# Designing a minibinder for anti-sigma F factor

The target is anti-sigma F factor: MKNQMNLQFSALSQNESFARVTVASFITQLDPTMDELTEIKTVVSEAVTNAIIHGYESNSDGVVYISVTLHEDGVVELMIRDEGIGIDNVDEAKQPLYTTKPDLERSGMGFTIMENFMDEIRVESTVLEGTTLYLKKHLTNSKALCN

The starting binder is: SQEEEDARLRREIEEALREAARLLREVEARIRERGADEQIRMALKLFAYNMNRVKRAPNLRRALKKAEQARKLLERILEYVQ

Folding the sequences together gives this model.
Amino acid sequence: MKNQMNLQFSALSQNESFARVTVASFITQLDPTMDELTEIKTVVSEAVTNAIIHGYESNSDGVVYISVTLHEDGVVELMIRDEGIGIDNVDEAKQPLYTTKPDLERSGMGFTIMENFMDEIRVESTVLEGTTLYLKKHLTNSKALCN
Amino acid sequence: SQEEEDARLRREIEEALREAARLLREVEARIRERGADEQIRMALKLFAYNMNRVKRAPNLRRALKKAEQARKLLERILEYVQ
């Protein structure tokens, strides 16, 4: 059975916390551990911030799209998409501790953090068309909440 | 068997932790030579987070994953400072 939520919102920094809380609330159906919940919340924060700051360069006219899919075997899939400037060289962006904007207030280590907390990460990006992140995490408790 | 799988996972965890300790000493040496910028400091915080979760992990598979992630972060730091 497929259980999916779709969310979209303006590329405003105040919407990052809304996205984080909404995704966290949705995944509680799979009974994640507190560490797993914290890790996913951090990943959502990093991914949304990447879209707003790097993808749209803080232009609030952009839209951030999130899909969350819950699988019965305890797998959480996240898709975070922007239609911003894209990533010129995806292989370079995956280099250790990479940042495109080292002078911004965060360290710019979003991919390293996401890779650390998720079991899988895949990046699809086209210059001037945007970036899509596909993320997957296997939760420890694979049972559904019904029992 | 479950006992054989557990024994294998424990050995792999121990190996990952030994390698992490070796890599950490190399990272520390590079930091003394070059200092640590913000990216290195954040990666070390993430390393510490992973190490703390090895013994708190809900099962041996997750403990191994955290130990391997800790080791991988140190490798990334060494690649970054080259």
């Amino acid at each position: 059975m497929k259980n999916q939520m779709n969310l979209q919102f303006s590329a405003l920094s105040q919407n990052e916390s809304f996205a984080r809380v909404t995704v966290a609330s949705f995944i509680t159906q799979l009974d994640p551990t507190m560490d797993e919940l914290t890790e996913i919340k951090t990943v959502v924060s990093e991914a949304v911030t990447n879209a707003i700051i790097h993808g749209y360069e803080s232009n609030s006219d952009g839209v951030v799209y999130i899909s969350v899919t819950l699988h019965e075997d305890g797998v959480v899939e996240l898709m975070i998409r922007d239609e911003g400037i894209g990533i010129d060289n995806v292989d370079e962006a995956k280099q250790p501790l990479y940042t495109t904007k080292p002078d911004l207030e965060r360290s710019g280590m979003g991919f390293t953090i996401m890779e650390n907390f998720m079991d899988e990460i895949r990046v699809e990006s086209t210059v001037l068309e945007g970036t899509t992140l596909y993320l997957k995490k296997h939760l420890t408790n694979s049972k559904a909440l019904c029992n | 068997s479950q006992e054989e799988e557990d024994a294998r996972l424990r050995r792999e965890i121990e190996e990952a932790l030994r390698e992490a300790a070796r890599l950490l000493r190399e990272v520390e040496a590079r930091i003394r030579e070059r200092g640590a910028d913000e990216q290195i400091r954040m990666a070390l915080k993430l390393f510490a987070y992973n190490m703390n979760r090895v013994k708190r992990a809900p099962n041996l598979r997750r403990a191994l994953k955290k130990a391997e992630q800790a080791r991988k972060l140190l490798e990334r730091i060494l690649e970054y400072v080259q």

Every structure and every effect on binding described here is a computer prediction, not a measurement.

## Helices 2 and 3 along the target

What does Y80R, in the binder's helix 3, do?

Result: computed binding stays about the same. Y80 rests against target L97. Arginine keeps that contact and adds a hydrogen bond to the L97 backbone, while binder Q39 gains one to the backbone of target E105. One long side chain with a polar tip can apparently stand in for another. The starting design remains the reference, the best so far, from which each candidate is made and against which it is judged.

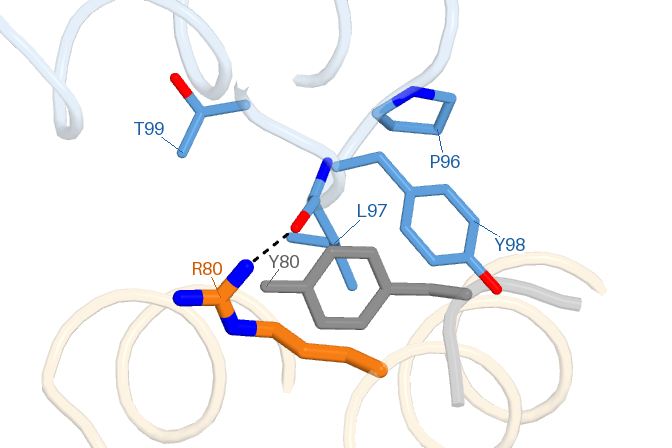
Y80R beside target P96, L97, Y98 and T99, with the old side chain gray, the new one orange and target residues blue. Each close-up shows one of several predicted models, with close polar atoms joined by dashes; some don't hold up in repeat predictions, and the text doesn't count them.

How does Q69V, also in helix 3, fare?

Result: it is expected to hurt badly. Q69 lies against target N116 and hydrogen-bonds to its backbone, whereas the valine candidate has no reliable placement on the target. A short, branched, nonpolar side chain probably suits this polar neighbor poorly.

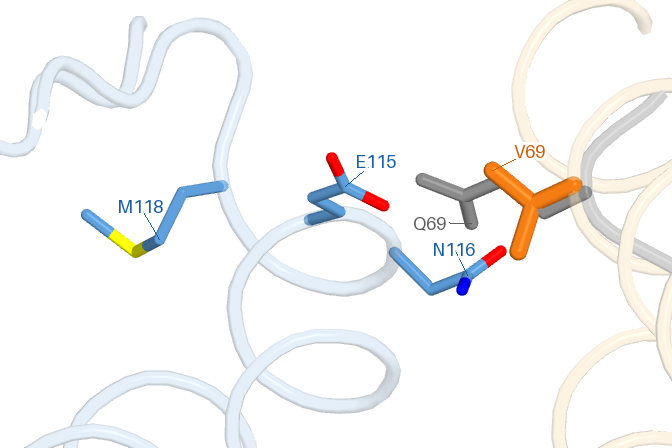
Q69V with target E115, N116 and M118.

What about A43I, in the binder's helix 2?

Result: computed binding goes down. Alanine touches target L97. Isoleucine reaches both L97 and M109, but binder Q39 loses its own contact with M109. The added bulk may crowd a neighbor, so touching more hydrophobic surface need not be a gain.

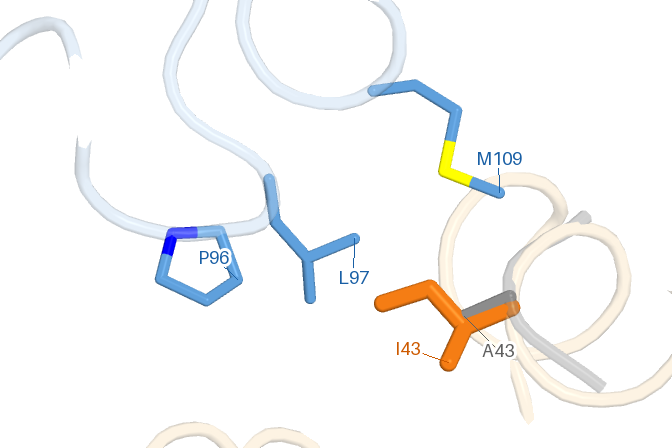
A43I among target P96, L97 and M109.

Further along helix 2, what follows from R53N?

Result: this candidate is expected to be a far weaker binder. R53 forms a salt bridge with target D35, and with asparagine the model finds no convincing bound arrangement. Being shorter and neutral, asparagine presumably lacks both the reach and the charge to pair with that carboxylate.

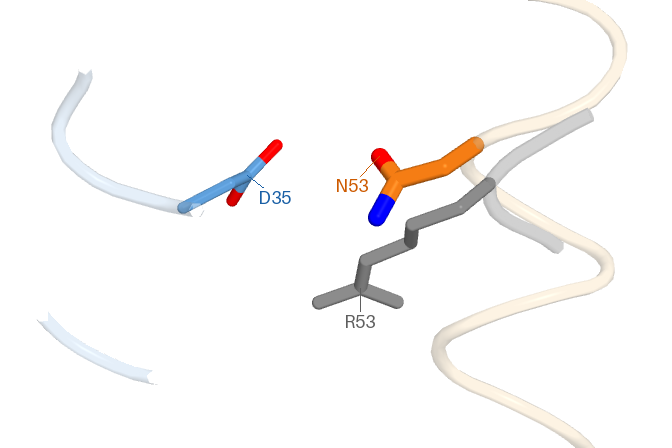
R53N and target D35.

## The hydrophobic surface from P96 to F117

What happens with L46N, in helix 2?

Result: computed binding drops sharply. L46 nestles against target I113, N116 and F117, and after the mutation the binder's position is uncertain. A likely reason is that an amide gives up favorable interactions with water when it is buried against a largely nonpolar patch.

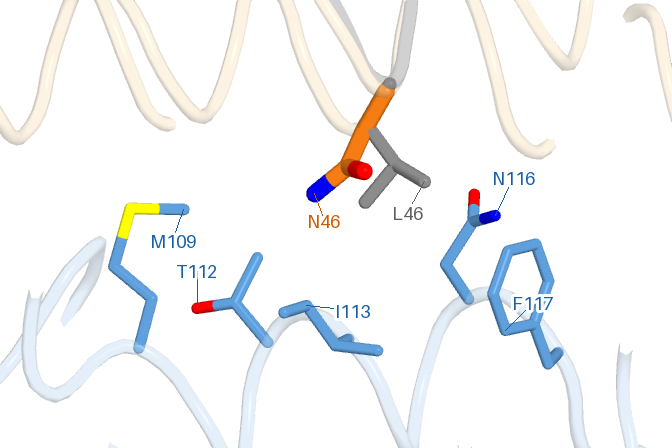
L46N, overlaid on the reference pose, with target M109, T112, I113, N116 and F117.

One helical turn earlier, how does M42K compare?

Result: it is expected to hurt. Binder M42 meets target M109, one methionine against another, while the lysine candidate cannot be placed with confidence. Lysine is similarly long and flexible, which suggests that its charged tip is the trouble.

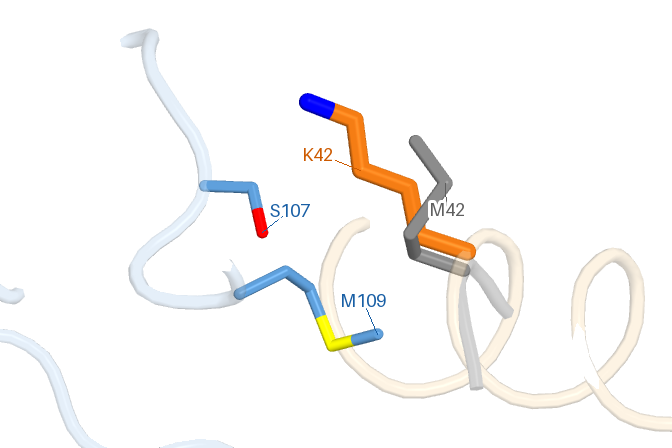
M42K near target S107 and M109.

What if helix 3 takes two mutations, I77M/Y80V?

Result: the pair is expected to give a weaker binder. Position 77 only grazes target L97 with either side chain, and V80 still contacts L97 as tyrosine does. These contacts do not explain the decline, and neither mutation can be blamed alone.

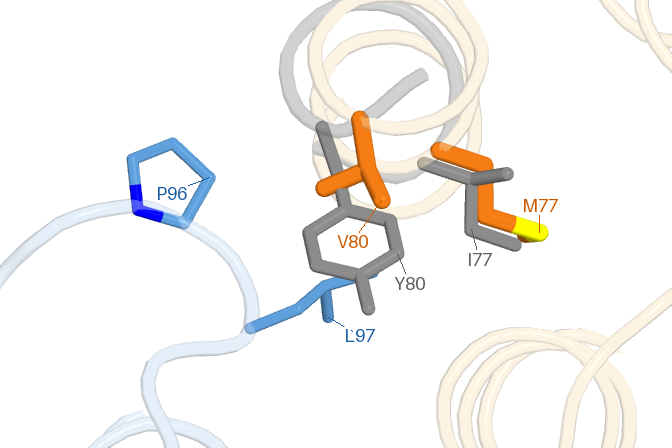
I77M/Y80V beside target P96 and L97.

## The polar side around E39, N116 and D119

Does K66Y, in helix 3, make a difference?

Result: computed binding falls. K66 makes a salt bridge with target E39, and the tyrosine candidate yields no trustworthy model of the complex. Tyrosine can donate a hydrogen bond, but it lacks the positive charge that this glutamate seems to favor.

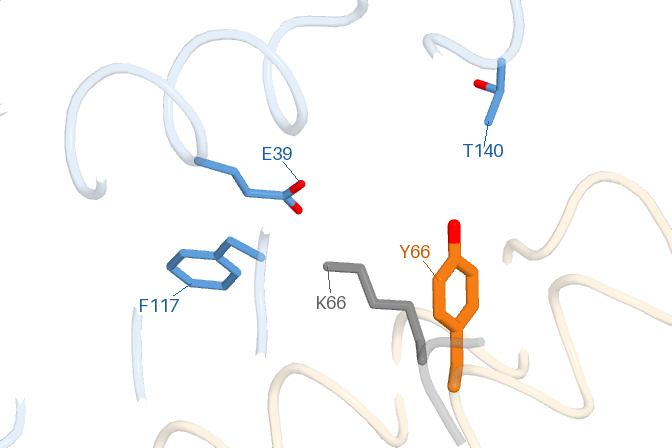
K66Y with target E39, F117 and T140.

Back on helix 2, what comes of N50Y?

Result: it is expected to hurt a great deal. N50 hydrogen-bonds to target N116, and with tyrosine the binder has no well-defined position. The large ring probably cannot fit where a compact amide meets its partner.

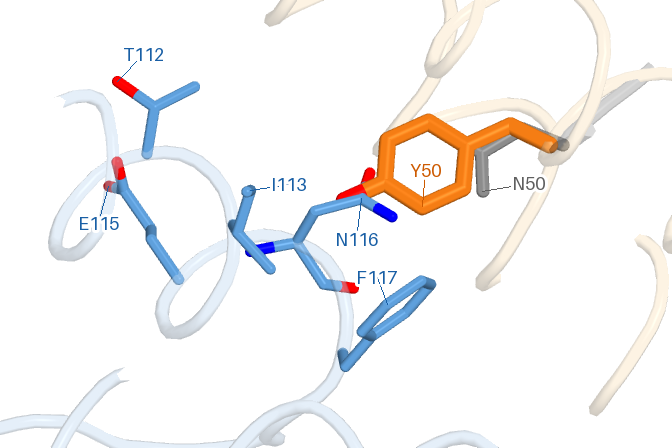
N50Y, overlaid on the reference pose, with target T112, I113, E115, N116 and F117.

And K65T, in helix 3?

Result: this candidate is expected to be a weaker binder. K65 pairs with target D119 in a salt bridge, while threonine makes no lasting contact. Binder R62 also loses its hydrogen bond to the backbone of target H138, so the lysine may help hold its neighbor in place.

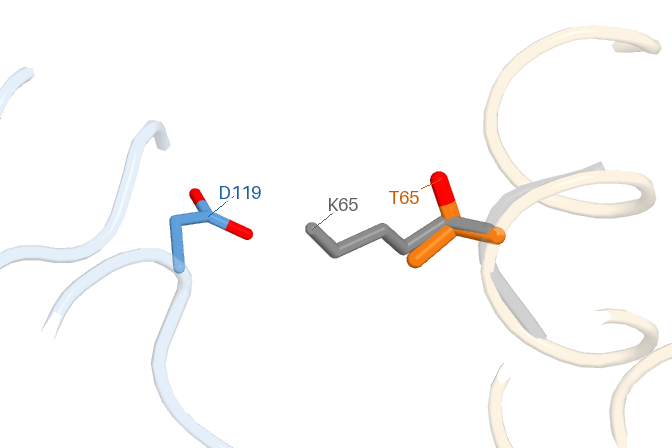
K65T and target D119.

What does R62K/R76K do to helix 3?

Result: computed binding goes up, and this candidate becomes the reference. R62 bridges to target D119 but sits near the like charge of target K137. K62 bridges to target E36 instead, avoids K137, keeps the hydrogen bond to the H138 backbone and touches T140. At position 76, lysine preserves arginine's contact with target P96 and its salt bridge with E115. Relief of repulsion at 62 is a plausible cause, but the two mutations are not tested separately.

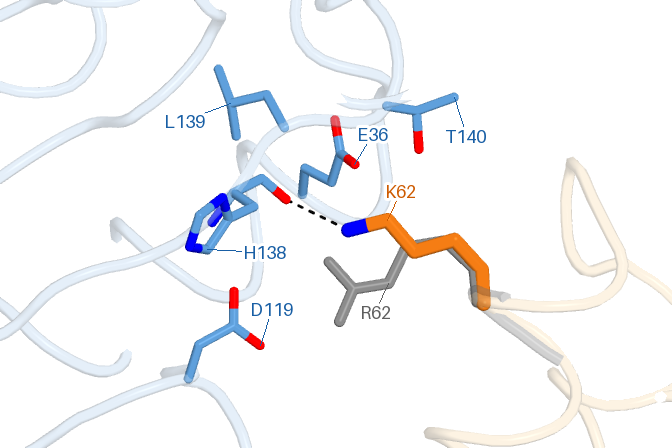
R62K among target E36, D119, H138, L139 and T140.

## The target loop at P96 and L97

With K62 and K76 carried forward, how does Y80L in helix 3 fare?

Result: it is expected to be a much weaker binder. Leucine keeps the contact with target L97 and adds P96. Binder Q39 and M42 gain contacts with target S107, and binder Q69 gains a hydrogen bond to the backbone of target N116 that the current reference lacks. However, binder Q39, A43 and E79 lose target M109, L97 and P96, respectively. The binder seems to shift, and the packing it gives up may outweigh the additions.

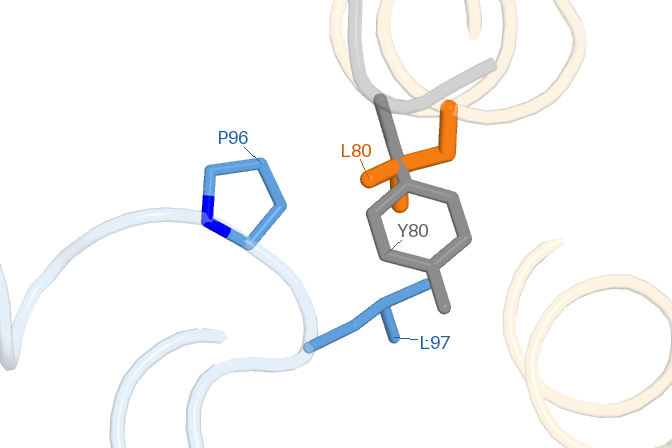
Y80L beside target P96 and L97.

Next door in helix 3, what is the effect of E79Q?

Result: it is expected to help, and Q79 joins the reference. Glutamate and glutamine both rest on target P96, and binder K76 now reaches target L97 too. Glutamine keeps nearly the same shape without the charge, which may make it easier to settle against these nonpolar loop residues.

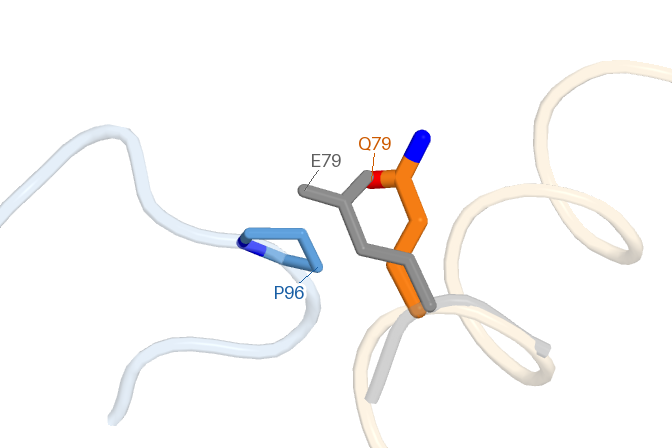
E79Q and target P96.

What happens when helix 3 then takes K76A?

Result: computed binding goes down steeply. K76 lies along target P96 and L97 and forms a salt bridge with E115, whereas alanine merely brushes target M109 and T112. Binder Q39 loses target T99, though binder R53 gains packing against target D35. Position 76 probably needs a long stem and a positive tip, which lysine and arginine both supply.

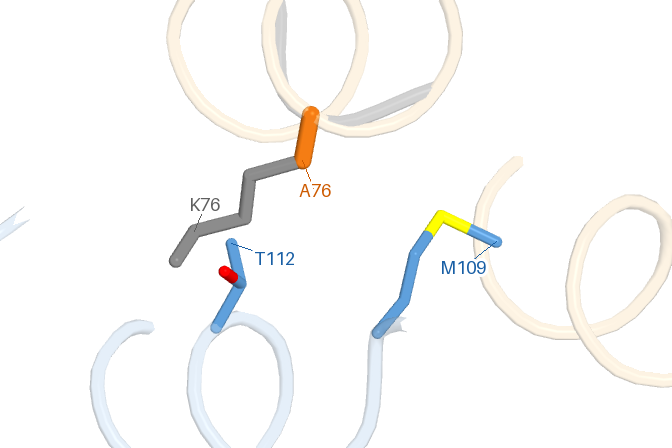
K76A, with the old binder overlaid on the new pose, near target M109 and T112.

Returning to helix 2, how does A43M do?

Result: it is expected to hurt. Alanine's contact with target L97 disappears, and methionine finds no stable partner. Binder Q39, K76 and Q79 also lose target T99, L97 and P96, respectively. Together with A43I, this suggests that a small residue here lets the loop sit close to both helices.

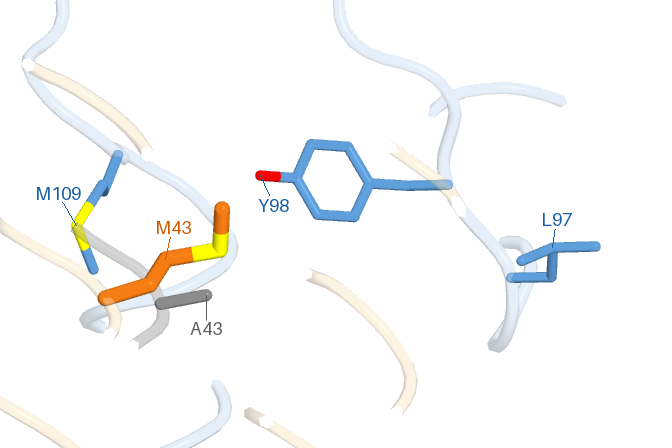
A43M with target L97, Y98 and M109.

What about Q39R/Q69E, one mutation in helix 2 and one in helix 3?

Result: a far weaker binder is expected. In the reference, binder Q39 touches target L97, T99 and M109, and binder Q69 touches target N116. With both made charged, no dependable complex emerges. Partly burying a charge could be costly at either site, but this candidate cannot show which matters.

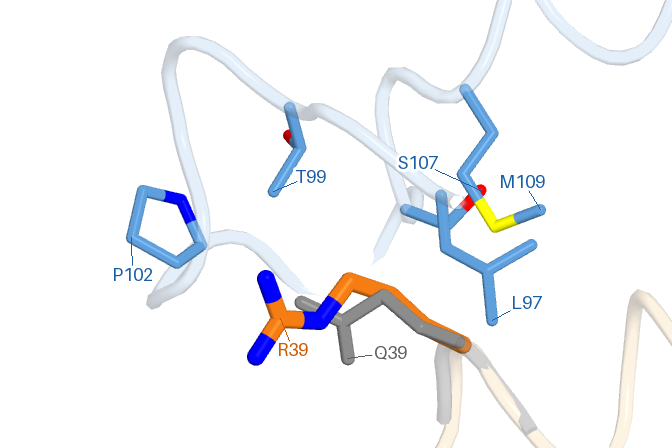
Q39R, overlaid on the reference pose, with target L97, T99, P102, S107 and M109.

## The contact face of helix 2

What does R53Y bring to helix 2?

Result: computed binding falls a long way. The salt bridge with target D35 gives way to a glancing touch, and binder Q39 and P58 lose target T99 and T140, respectively. Small asparagine and large tyrosine both fare poorly here, which points to positive charge as the likely requirement.

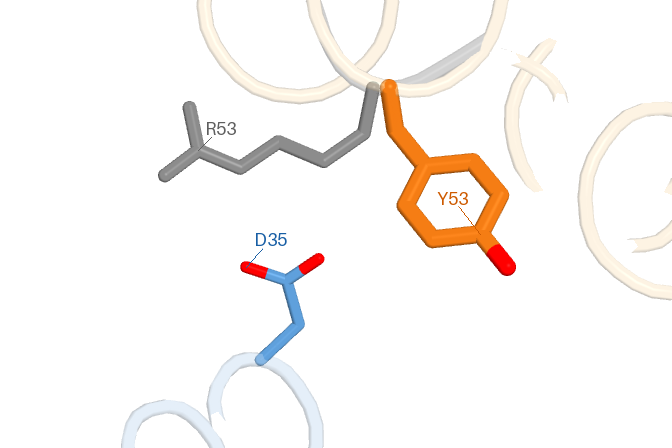
R53Y and target D35.

And what does M42F do in the same helix?

Result: this candidate is expected to be a stronger binder and becomes the reference. Methionine contacts target M109, while phenylalanine spans target R106, M109 and I113. Binder L46 loses its contact with I113, and binder K45 comes near the like charge of R106. The broader nonpolar contact appears to outweigh those costs, a reading that also fits M42K.

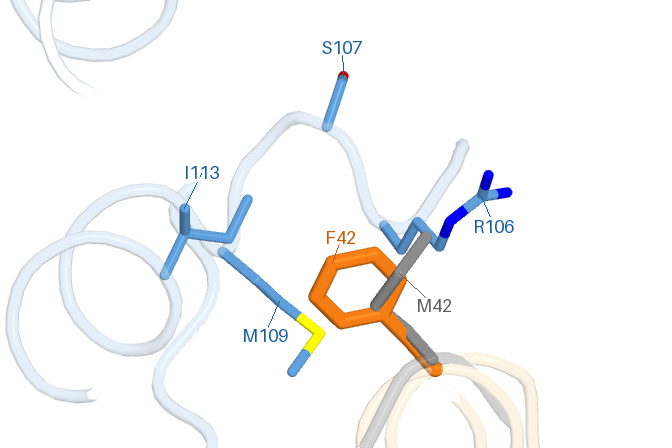
M42F among target R106, S107, M109 and I113.

## The whole interface

The best design overall carries M42F/R62K/R76K/E79Q. It is expected to be a much stronger binder than the starting design, and its interface is modelled with confidence.

Its sequence is: SQEEEDARLRREIEEALREAARLLREVEARIRERGADEQIRFALKLFAYNMNRVKRAPNLRKALKKAEQARKLLEKILQYVQ

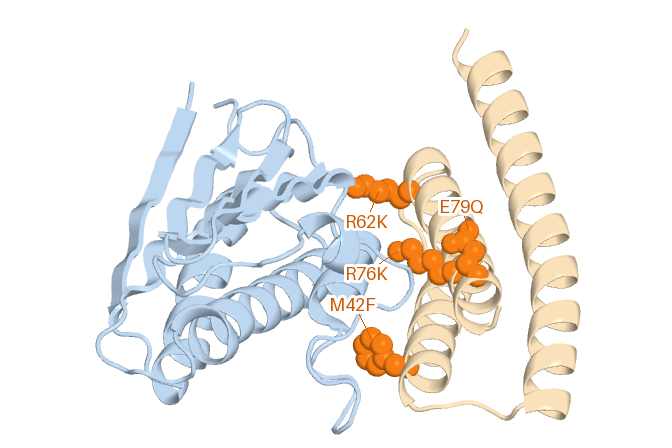
The final complex, with the target pale blue, the binder pale orange and the side chains that differ from the start as orange spheres.

So what does this target want from a binder? The predictions favor a hydrophobic center on helix 2, with an aromatic ring at 42 against target M109 and I113, leucine at 46 against target F117, and a small alanine at 43 beside target L97. Binder Y49 also touches F117 and hydrogen-bonds to target E39, though no candidate tests it.

Around that center, they favor long, positive side chains facing the target's acids. Binder R53 pairs with target D35, K62 with E36, K65 with D119, K66 with E39 and K76 with E115. Neutral amides suit binder positions 50 and 69, against target N116, and position 79, against target P96. At position 80, tyrosine and arginine serve about equally.

The changes to avoid, by these predictions, are removing the positive charge at 53, 65, 66 or 76, putting lysine at 42 or asparagine at 46, enlarging A43, and trading the amides at 50 and 69 for a bulky ring or a branched hydrocarbon. A shorter aliphatic residue at 80 also looks unfavorable, most clearly leucine.